# Designing a minibinder for a MutS-like domain

Our target is the DNA mismatch repair protein MutS-like N-terminal domain-containing protein from Bacteroidales.

Target sequence: MNDYNSGAEPCWIPLTELIETRLFDIIRTEDITGRFIRLYGAGDYWHAFEESAYQLSQLFGTHDVTVLRHKVYPFPVLMASISDDELQAYGKNHIFRKKVSGYRELVGMGISMKRYKEWHKKEVMKFSSLP

Starting binder: PTEEEKDEIAVAEFEERVQKVLKANSTPEELEETLFKIKIFKYLLDRKGRYELANKVVSMSVPVRDKLKKLQ

Co-folded model of the target and the binder:
């Protein structure tokens, strides 16, 4: 049996499991207020979805957003990710609202519904024109 | 093994999984799930800077899509 602390599974397995089993419930907890940024751990990365993905990409300046299309849900879902090292660095100067196994909750900066919807449409269209 | 060597091993094991799916009487649903896993693994490899491995993983989608087309 592999040591659970050493990442015994390839990184795609826990992320796929997260998406297949929890994404619908994760999306239902997202809201347009932007009061929180919700992060879900899988492998050495932390993942955020929809409104939280928007805020994460703004906060860390990342361009690494992808669109998820899975038959379990009838709409595209945007995901952004940061490494555990990036989150640890952020935590040196910021208080986590919630810190439990596999989940982190950061203080959000607030969301403009108009800007979020424009961003969401733009990102989804960007991946629609890529193969 | 180094982190890069771990990623190489993971891609090789993943390729074996894809080959088994291609040899089996896989359903369209199983093929679509394989395409989704390819997307996820490619995404994570890209974020790690493993670009050659990411390209190898995404190339596995070609025969999976071809098989899916034949069943639809």
């Amino acid at each position: 049996m592999n040591d659970y602390n050493s990442g015994a599974e390839p990184c795609w397995i826990p992320l796929t499991e997260l998406i297949e089993t929890r994404l619908f419930d994760i999306i239902r907890t997202e809201d347009i207020t932007g009061r929180f940024i919700r992060l879900y751990g899988a492998g050495d990365y932390w993942h955020a979805f929809e409104e939280s993905a928007y805020q994460l990409s703004q906060l860390f300046g990342t361009h690494d957003v992808t669109v998820l299309r899975h038959k379990v849900y009838p709409f595209p879902v945007l995901m952004a990710s940061i490494s555990d090292d990036e989150l640890q660095a952020y935590g040196k100067n910021h208080i986590f609202r919630k810190k439990v196994s596999g989940y982190r909750e950061l203080v959000g900066m607030g969301i403009s519904m108009k800007r979020y919807k424009e961003w969401h449409k733009k990102e989804v269209m960007k991946f629609s024109s890529l193969p | 093994p180094t982190e890069e060597e771990k990623d190489e091993i993971a891609v090789a094991e993943f390729e074996e999984r894809v080959q088994k799916v291609l040899k089996a009487n896989s359903t369209p649903e199983e093929l679509e799930e394989t395409l989704f896993k390819i997307k996820i693994f490619k995404y994570l490899l890209d974020r790690k800077g493993r670009y050659e491995l990411a390209n190898k993983v995404v190339s596995m989608s070609v025969p999976v899509r071809d098989k899916l087309k034949k069943l639809q």

Every structure and binding outcome here comes from a computed prediction, not a measurement.

## Trial 1

We begin with two binder changes, Lys6 to Tyr and Arg17 to Val, and predicted affinity stays about level. On the first helix, Lys6 grazes the target's Ser6 and Arg17 rests against its Trp12. Neither replacement holds a steady contact, but the binder also sits differently, which may offset the loss.

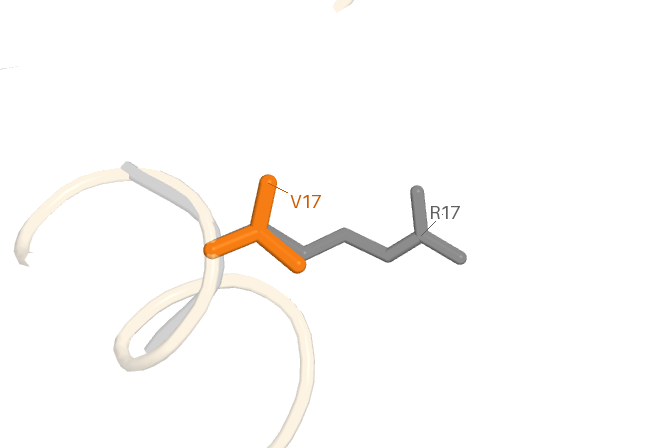
Arg17 to Val, with the old binder overlaid on the new pose, the old side chain gray and the new orange; no target residue (otherwise blue) is near enough to appear. Only one of the repeated predictions is pictured each time, with dashes for its possible hydrogen bonds; the discussion ignores those that don't recur across predictions.

## Trial 2

Changing Phe14 to Met and Phe41 to Met is predicted to weaken binding sharply. Both rings lie against the target's Trp12, and Phe41 also meets its Cys11. With flexible methionines, the binder cannot be placed reliably, suggesting that at least one flat, rigid ring matters here.

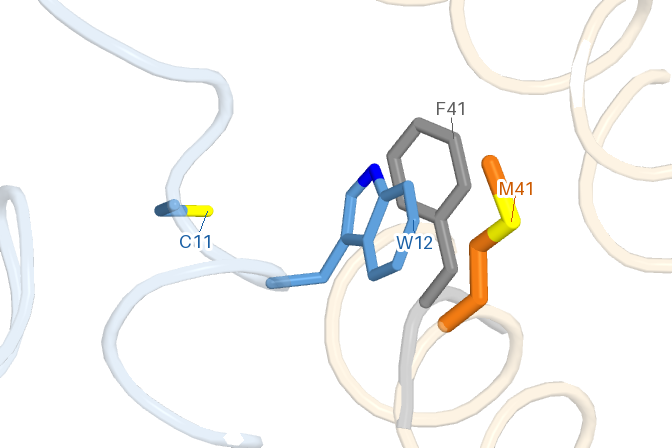
Phe41 to Met, beside target Cys11 and Trp12.

## Trial 3

Next comes Leu44 to Tyr, and predicted affinity decreases steeply. Leu44, on the second helix, nestles against target Cys11, Trp12 and Leu15. The variant has no dependable binding arrangement, perhaps because this nonpolar patch cannot accommodate tyrosine's shape.

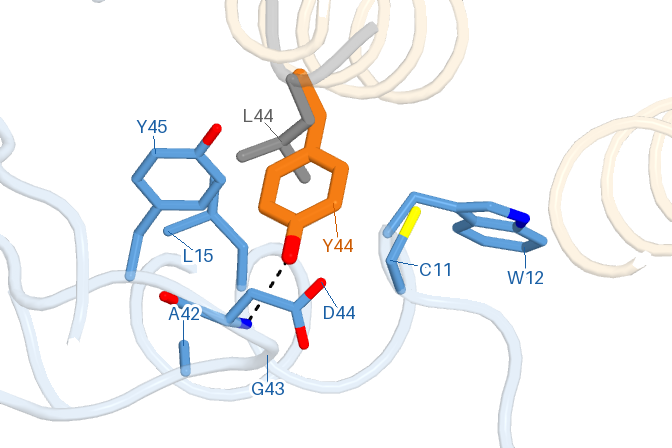
Leu44 to Tyr, near target Cys11, Trp12, Leu15 and Tyr45.

## Trial 4

Pairing Leu44 to Tyr with Lys48 to Leu is expected to hurt badly. In the parent sequence, still our starting binder, Lys48 leans on target Tyr45. The variant's placement is again uncertain, so a greasier neighbour does not rescue Tyr44.

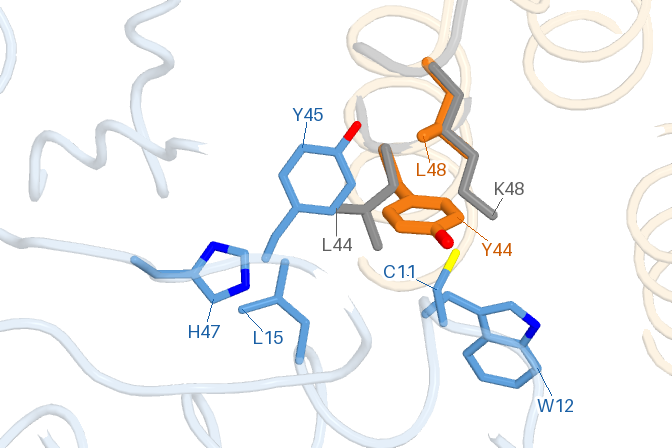
Leu44 to Tyr and Lys48 to Leu, overlaid on the earlier pose, with target Cys11, Trp12, Leu15, Tyr45 and His47.

## Trial 5

What about Leu44 to Phe? It is predicted to diminish binding greatly, leaving no trustworthy arrangement to inspect. Phenylalanine lacks tyrosine's hydroxyl, so polarity alone is unlikely to be the trouble. A ring probably fits poorly beside target Cys11 and Leu15.

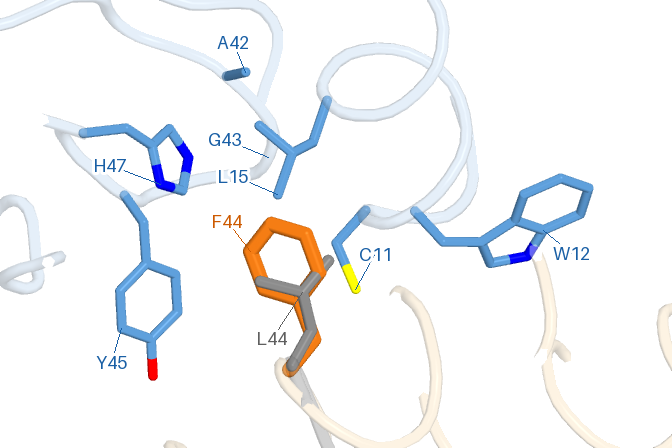
Leu44 to Phe, near target Cys11, Trp12, Leu15 and Tyr45.

## Trial 6

With Tyr43 to Leu and Leu44 to Ile, predicted affinity decreases dramatically. Tyr43 normally covers target Thr66, Met79 and Ser81, hydrogen bonding to the serine. Leucine cannot make that bond, while isoleucine at 44 branches closer to the backbone. Either change could explain why the binder finds no convincing position.

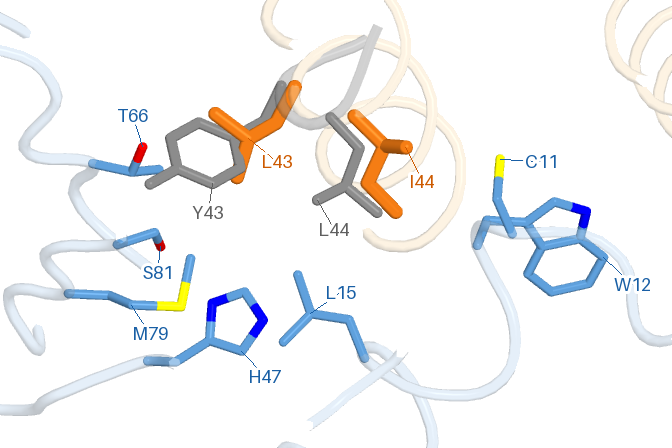
Tyr43 to Leu and Leu44 to Ile, with target Cys11, Trp12, Leu15, Thr66, Met79 and Ser81.

## Trial 7

Now take Phe36 to Leu, which is predicted to strengthen binding. The ring presses on target Ile19, Leu68 and His70, whereas leucine only brushes them. Elsewhere, binder Lys39 settles against target Val67 and binder Arg65 hydrogen bonds to the backbone of target Pro131, although Leu44 leaves target Trp12. A smaller side chain may let the binder seat better. This variant becomes the parent sequence.

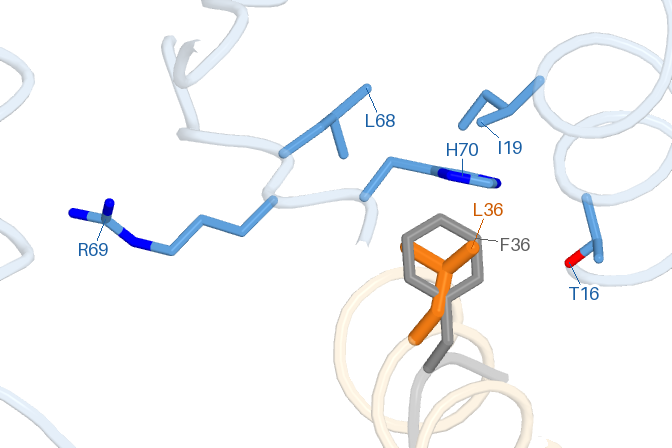
Phe36 to Leu, facing target Ile19, Leu68 and His70.

## Trial 8

Changing Glu32 to Ile is expected to hurt. Glutamate lightly touches the target's Lys71, while isoleucine finds no lasting partner. Losing a negative charge near that lysine may be the cost, even though binder Leu44 regains target Trp12.

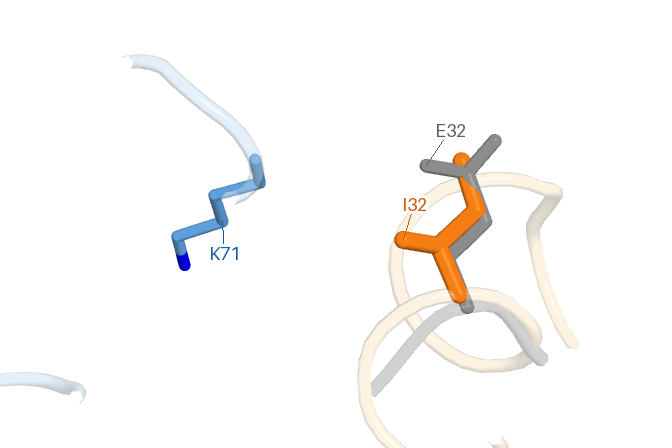
Glu32 to Ile, near target Lys71.

## Trial 9

Together, Ala10 to Asp and Lys39 to Arg are predicted to boost binding. Position 10 stays against target Pro10. Arginine preserves the hydrogen bond to the backbone of target Val67, but now lies against target Phe127 instead of that valine. Meanwhile, binder Tyr43 loses a hydrogen bond to target Ser81.

Arginine's flat, charged tip often suits aromatic rings, which could explain the gain, but we cannot separate the two changes. Both are carried into the parent sequence.

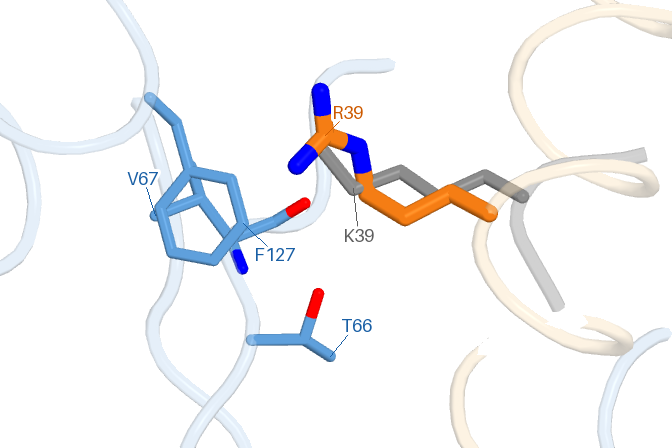
Lys39 to Arg, with target Thr66, Val67 and Phe127.

## Trial 10

Glu29 to Leu leaves predicted affinity essentially unchanged. In the starting binder, Glu29 forms a salt bridge with target Lys71, but in this parent sequence they hardly meet. Leucine merely skims target His70 and Val72, so little seems to be traded, and Glu29 stays.

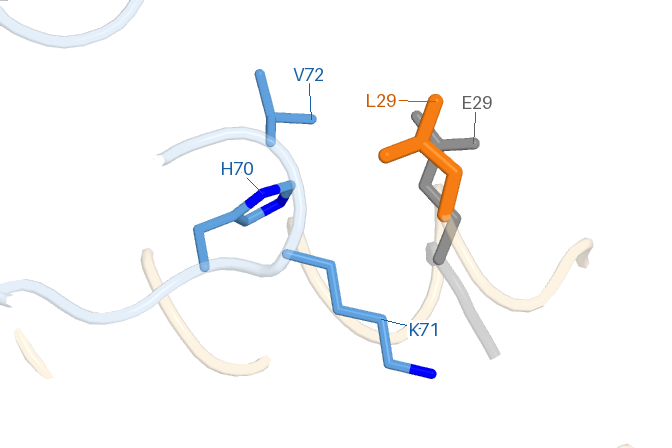
Glu29 to Leu, beside target His70, Lys71 and Val72.

## Trial 11

Combining Lys6 to Leu with Lys48 to Tyr is predicted to weaken binding severely. The lysines rest on target Ala8 and Tyr45, respectively, and without them the binder's placement becomes unreliable. Lost positive charge or extra bulk at 48 could be responsible; the contacts cannot tell us.

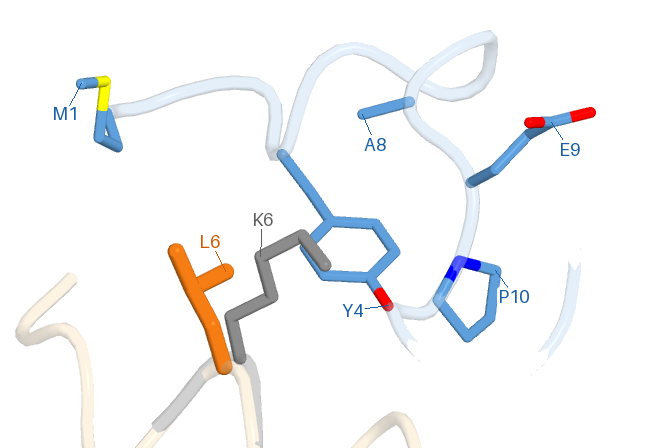
Lys6 to Leu, overlaid on the earlier pose, near target Tyr4, Ala8, Glu9 and Pro10.

## Trial 12

When we change Asp10 to Glu and Leu36 to Arg, predicted affinity decreases. Glu10 keeps target Pro10 and adds a hydrogen bond to the backbone of target Cys11. Arg36 keeps the target's His70, forms a salt bridge with its Glu20 and bonds to the backbone of its Arg69.

Notice that these added contacts do not explain the result. Possibly they fail to repay the cost of ordering long, charged side chains and stripping away their water.

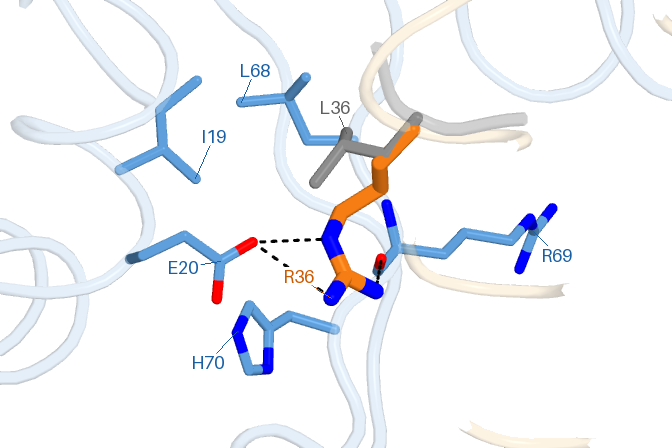
Leu36 to Arg, near target Glu20, Arg69 and His70.

## Trial 13

At the binder's tip, Pro1 to Met makes little difference to predicted binding. Proline has no stable partner and methionine only grazes target Ser6, so this position seems peripheral. The parent sequence stands.

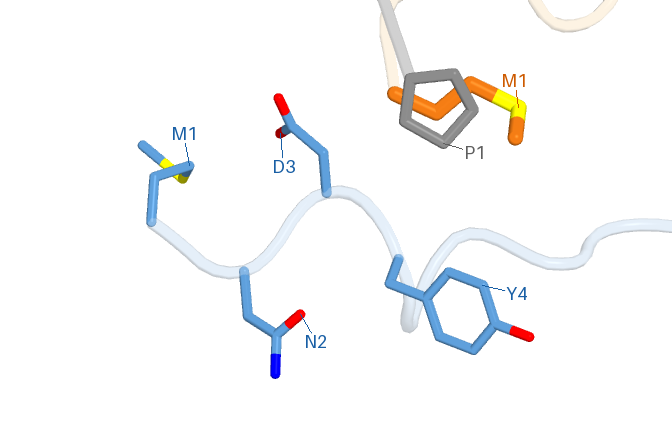
Pro1 to Met, with target Met1, Asn2, Asp3 and Tyr4.

## Trial 14

With Ile40 to Tyr and Arg47 to Tyr, predicted affinity holds roughly steady. Ile40 sits among target Trp12, Leu15, Thr16 and Ile19. Arg47 lies on the target's Tyr45, bonds to its Ser81 backbone and pairs with its Glu86.

The variant sits differently, with Tyr40 on target Pro131 and Tyr47 lacking a steady partner. We therefore cannot conclude that the original sites accept tyrosine, and neither change is kept.

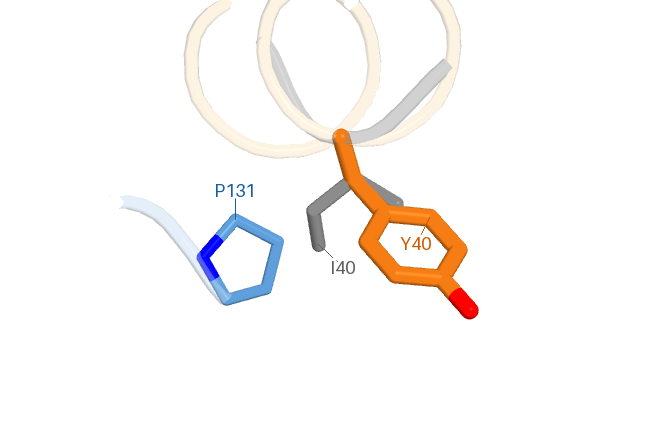
Ile40 to Tyr, with the old binder overlaid on the new pose, beside target Pro131.

## Trial 15

Arg47 to His with Arg65 to Tyr is expected to be about neutral. Histidine touches target Tyr45 and Ser81 but gives up arginine's salt bridge and backbone bond. On the third helix, Tyr65 stays against target Pro131 without the hydrogen bond. Retained packing, plus Tyr43's restored bond to target Ser81, may compensate. We keep the parent sequence.

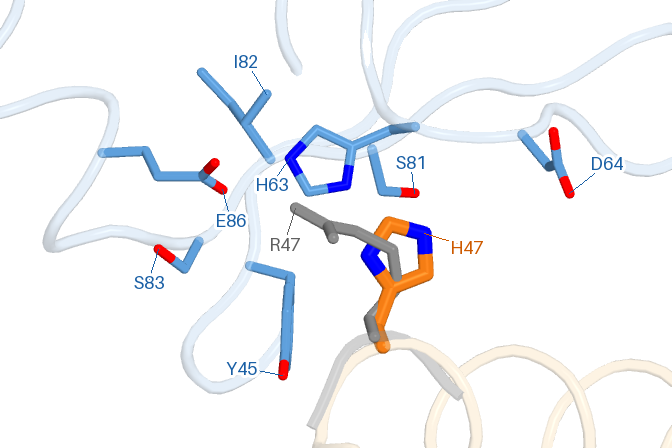
Arg47 to His, near target Tyr45, Ser81 and Glu86.

## Trial 16

After changing Lys37 to Met and Arg47 to Leu, we see much the same predicted affinity. Methionine contacts target Trp12 and Thr16 as lysine does, suggesting that chain packing matters more than charge. Leu47 loses arginine's polar bonds but rests on target Tyr45 and Asp64. Other contacts shift in both directions, and neither change is carried forward.

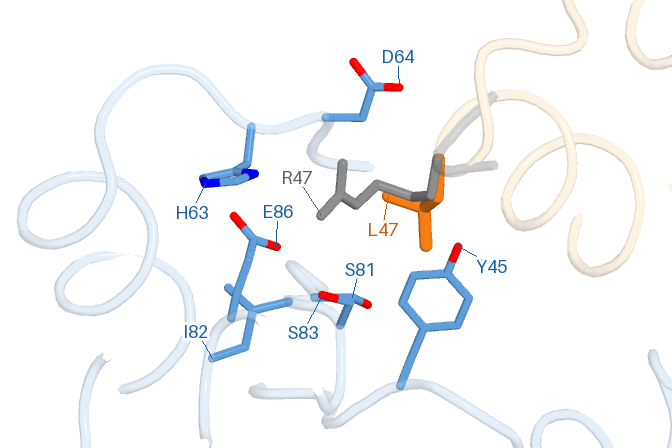
Arg47 to Leu, near target Tyr45, Asp64 and Glu86.

## What the predictions favor

The best design carries Phe36 to Leu, Ala10 to Asp and Lys39 to Arg, and is predicted to bind far more strongly than the starting binder.

Final binder: PTEEEKDEIDVAEFEERVQKVLKANSTPEELEETLLKIRIFKYLLDRKGRYELANKVVSMSVPVRDKLKKLQ

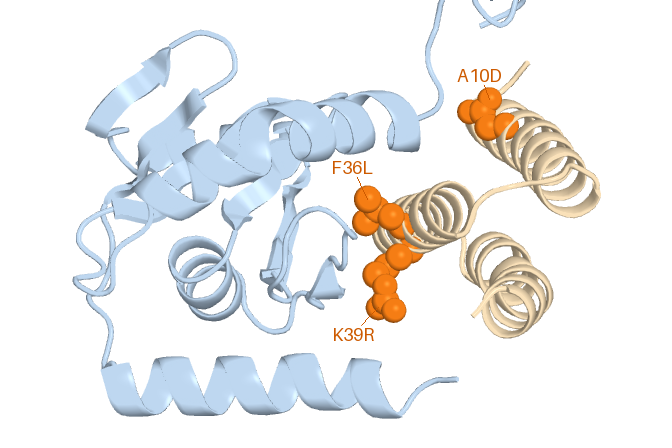
The final complex, with the target pale blue, the binder pale orange and side chains that differ from the start as orange spheres.

So what does this target want? The predictions favor a nonpolar face over its Cys11, Trp12, Leu15 and Ile19, supplied by binder Phe14, Ile40, Phe41 and Leu44. Alongside, binder Tyr43 covers the target's strands, while Arg39 reaches its Val67 backbone and Phe127. Arg39 is favored together with Asp10, and leucine is preferred to phenylalanine at 36.

The predictions also favor keeping binder Glu32 near target Lys71, whereas binder positions 1, 29, 37, 47 and 65 appear more forgiving. They argue against aromatic rings at 44, and against the paired replacements tried at 14 and 41, 43 and 44, and 6 and 48. They also discourage combining Glu10 with Arg36, despite the extra polar contacts.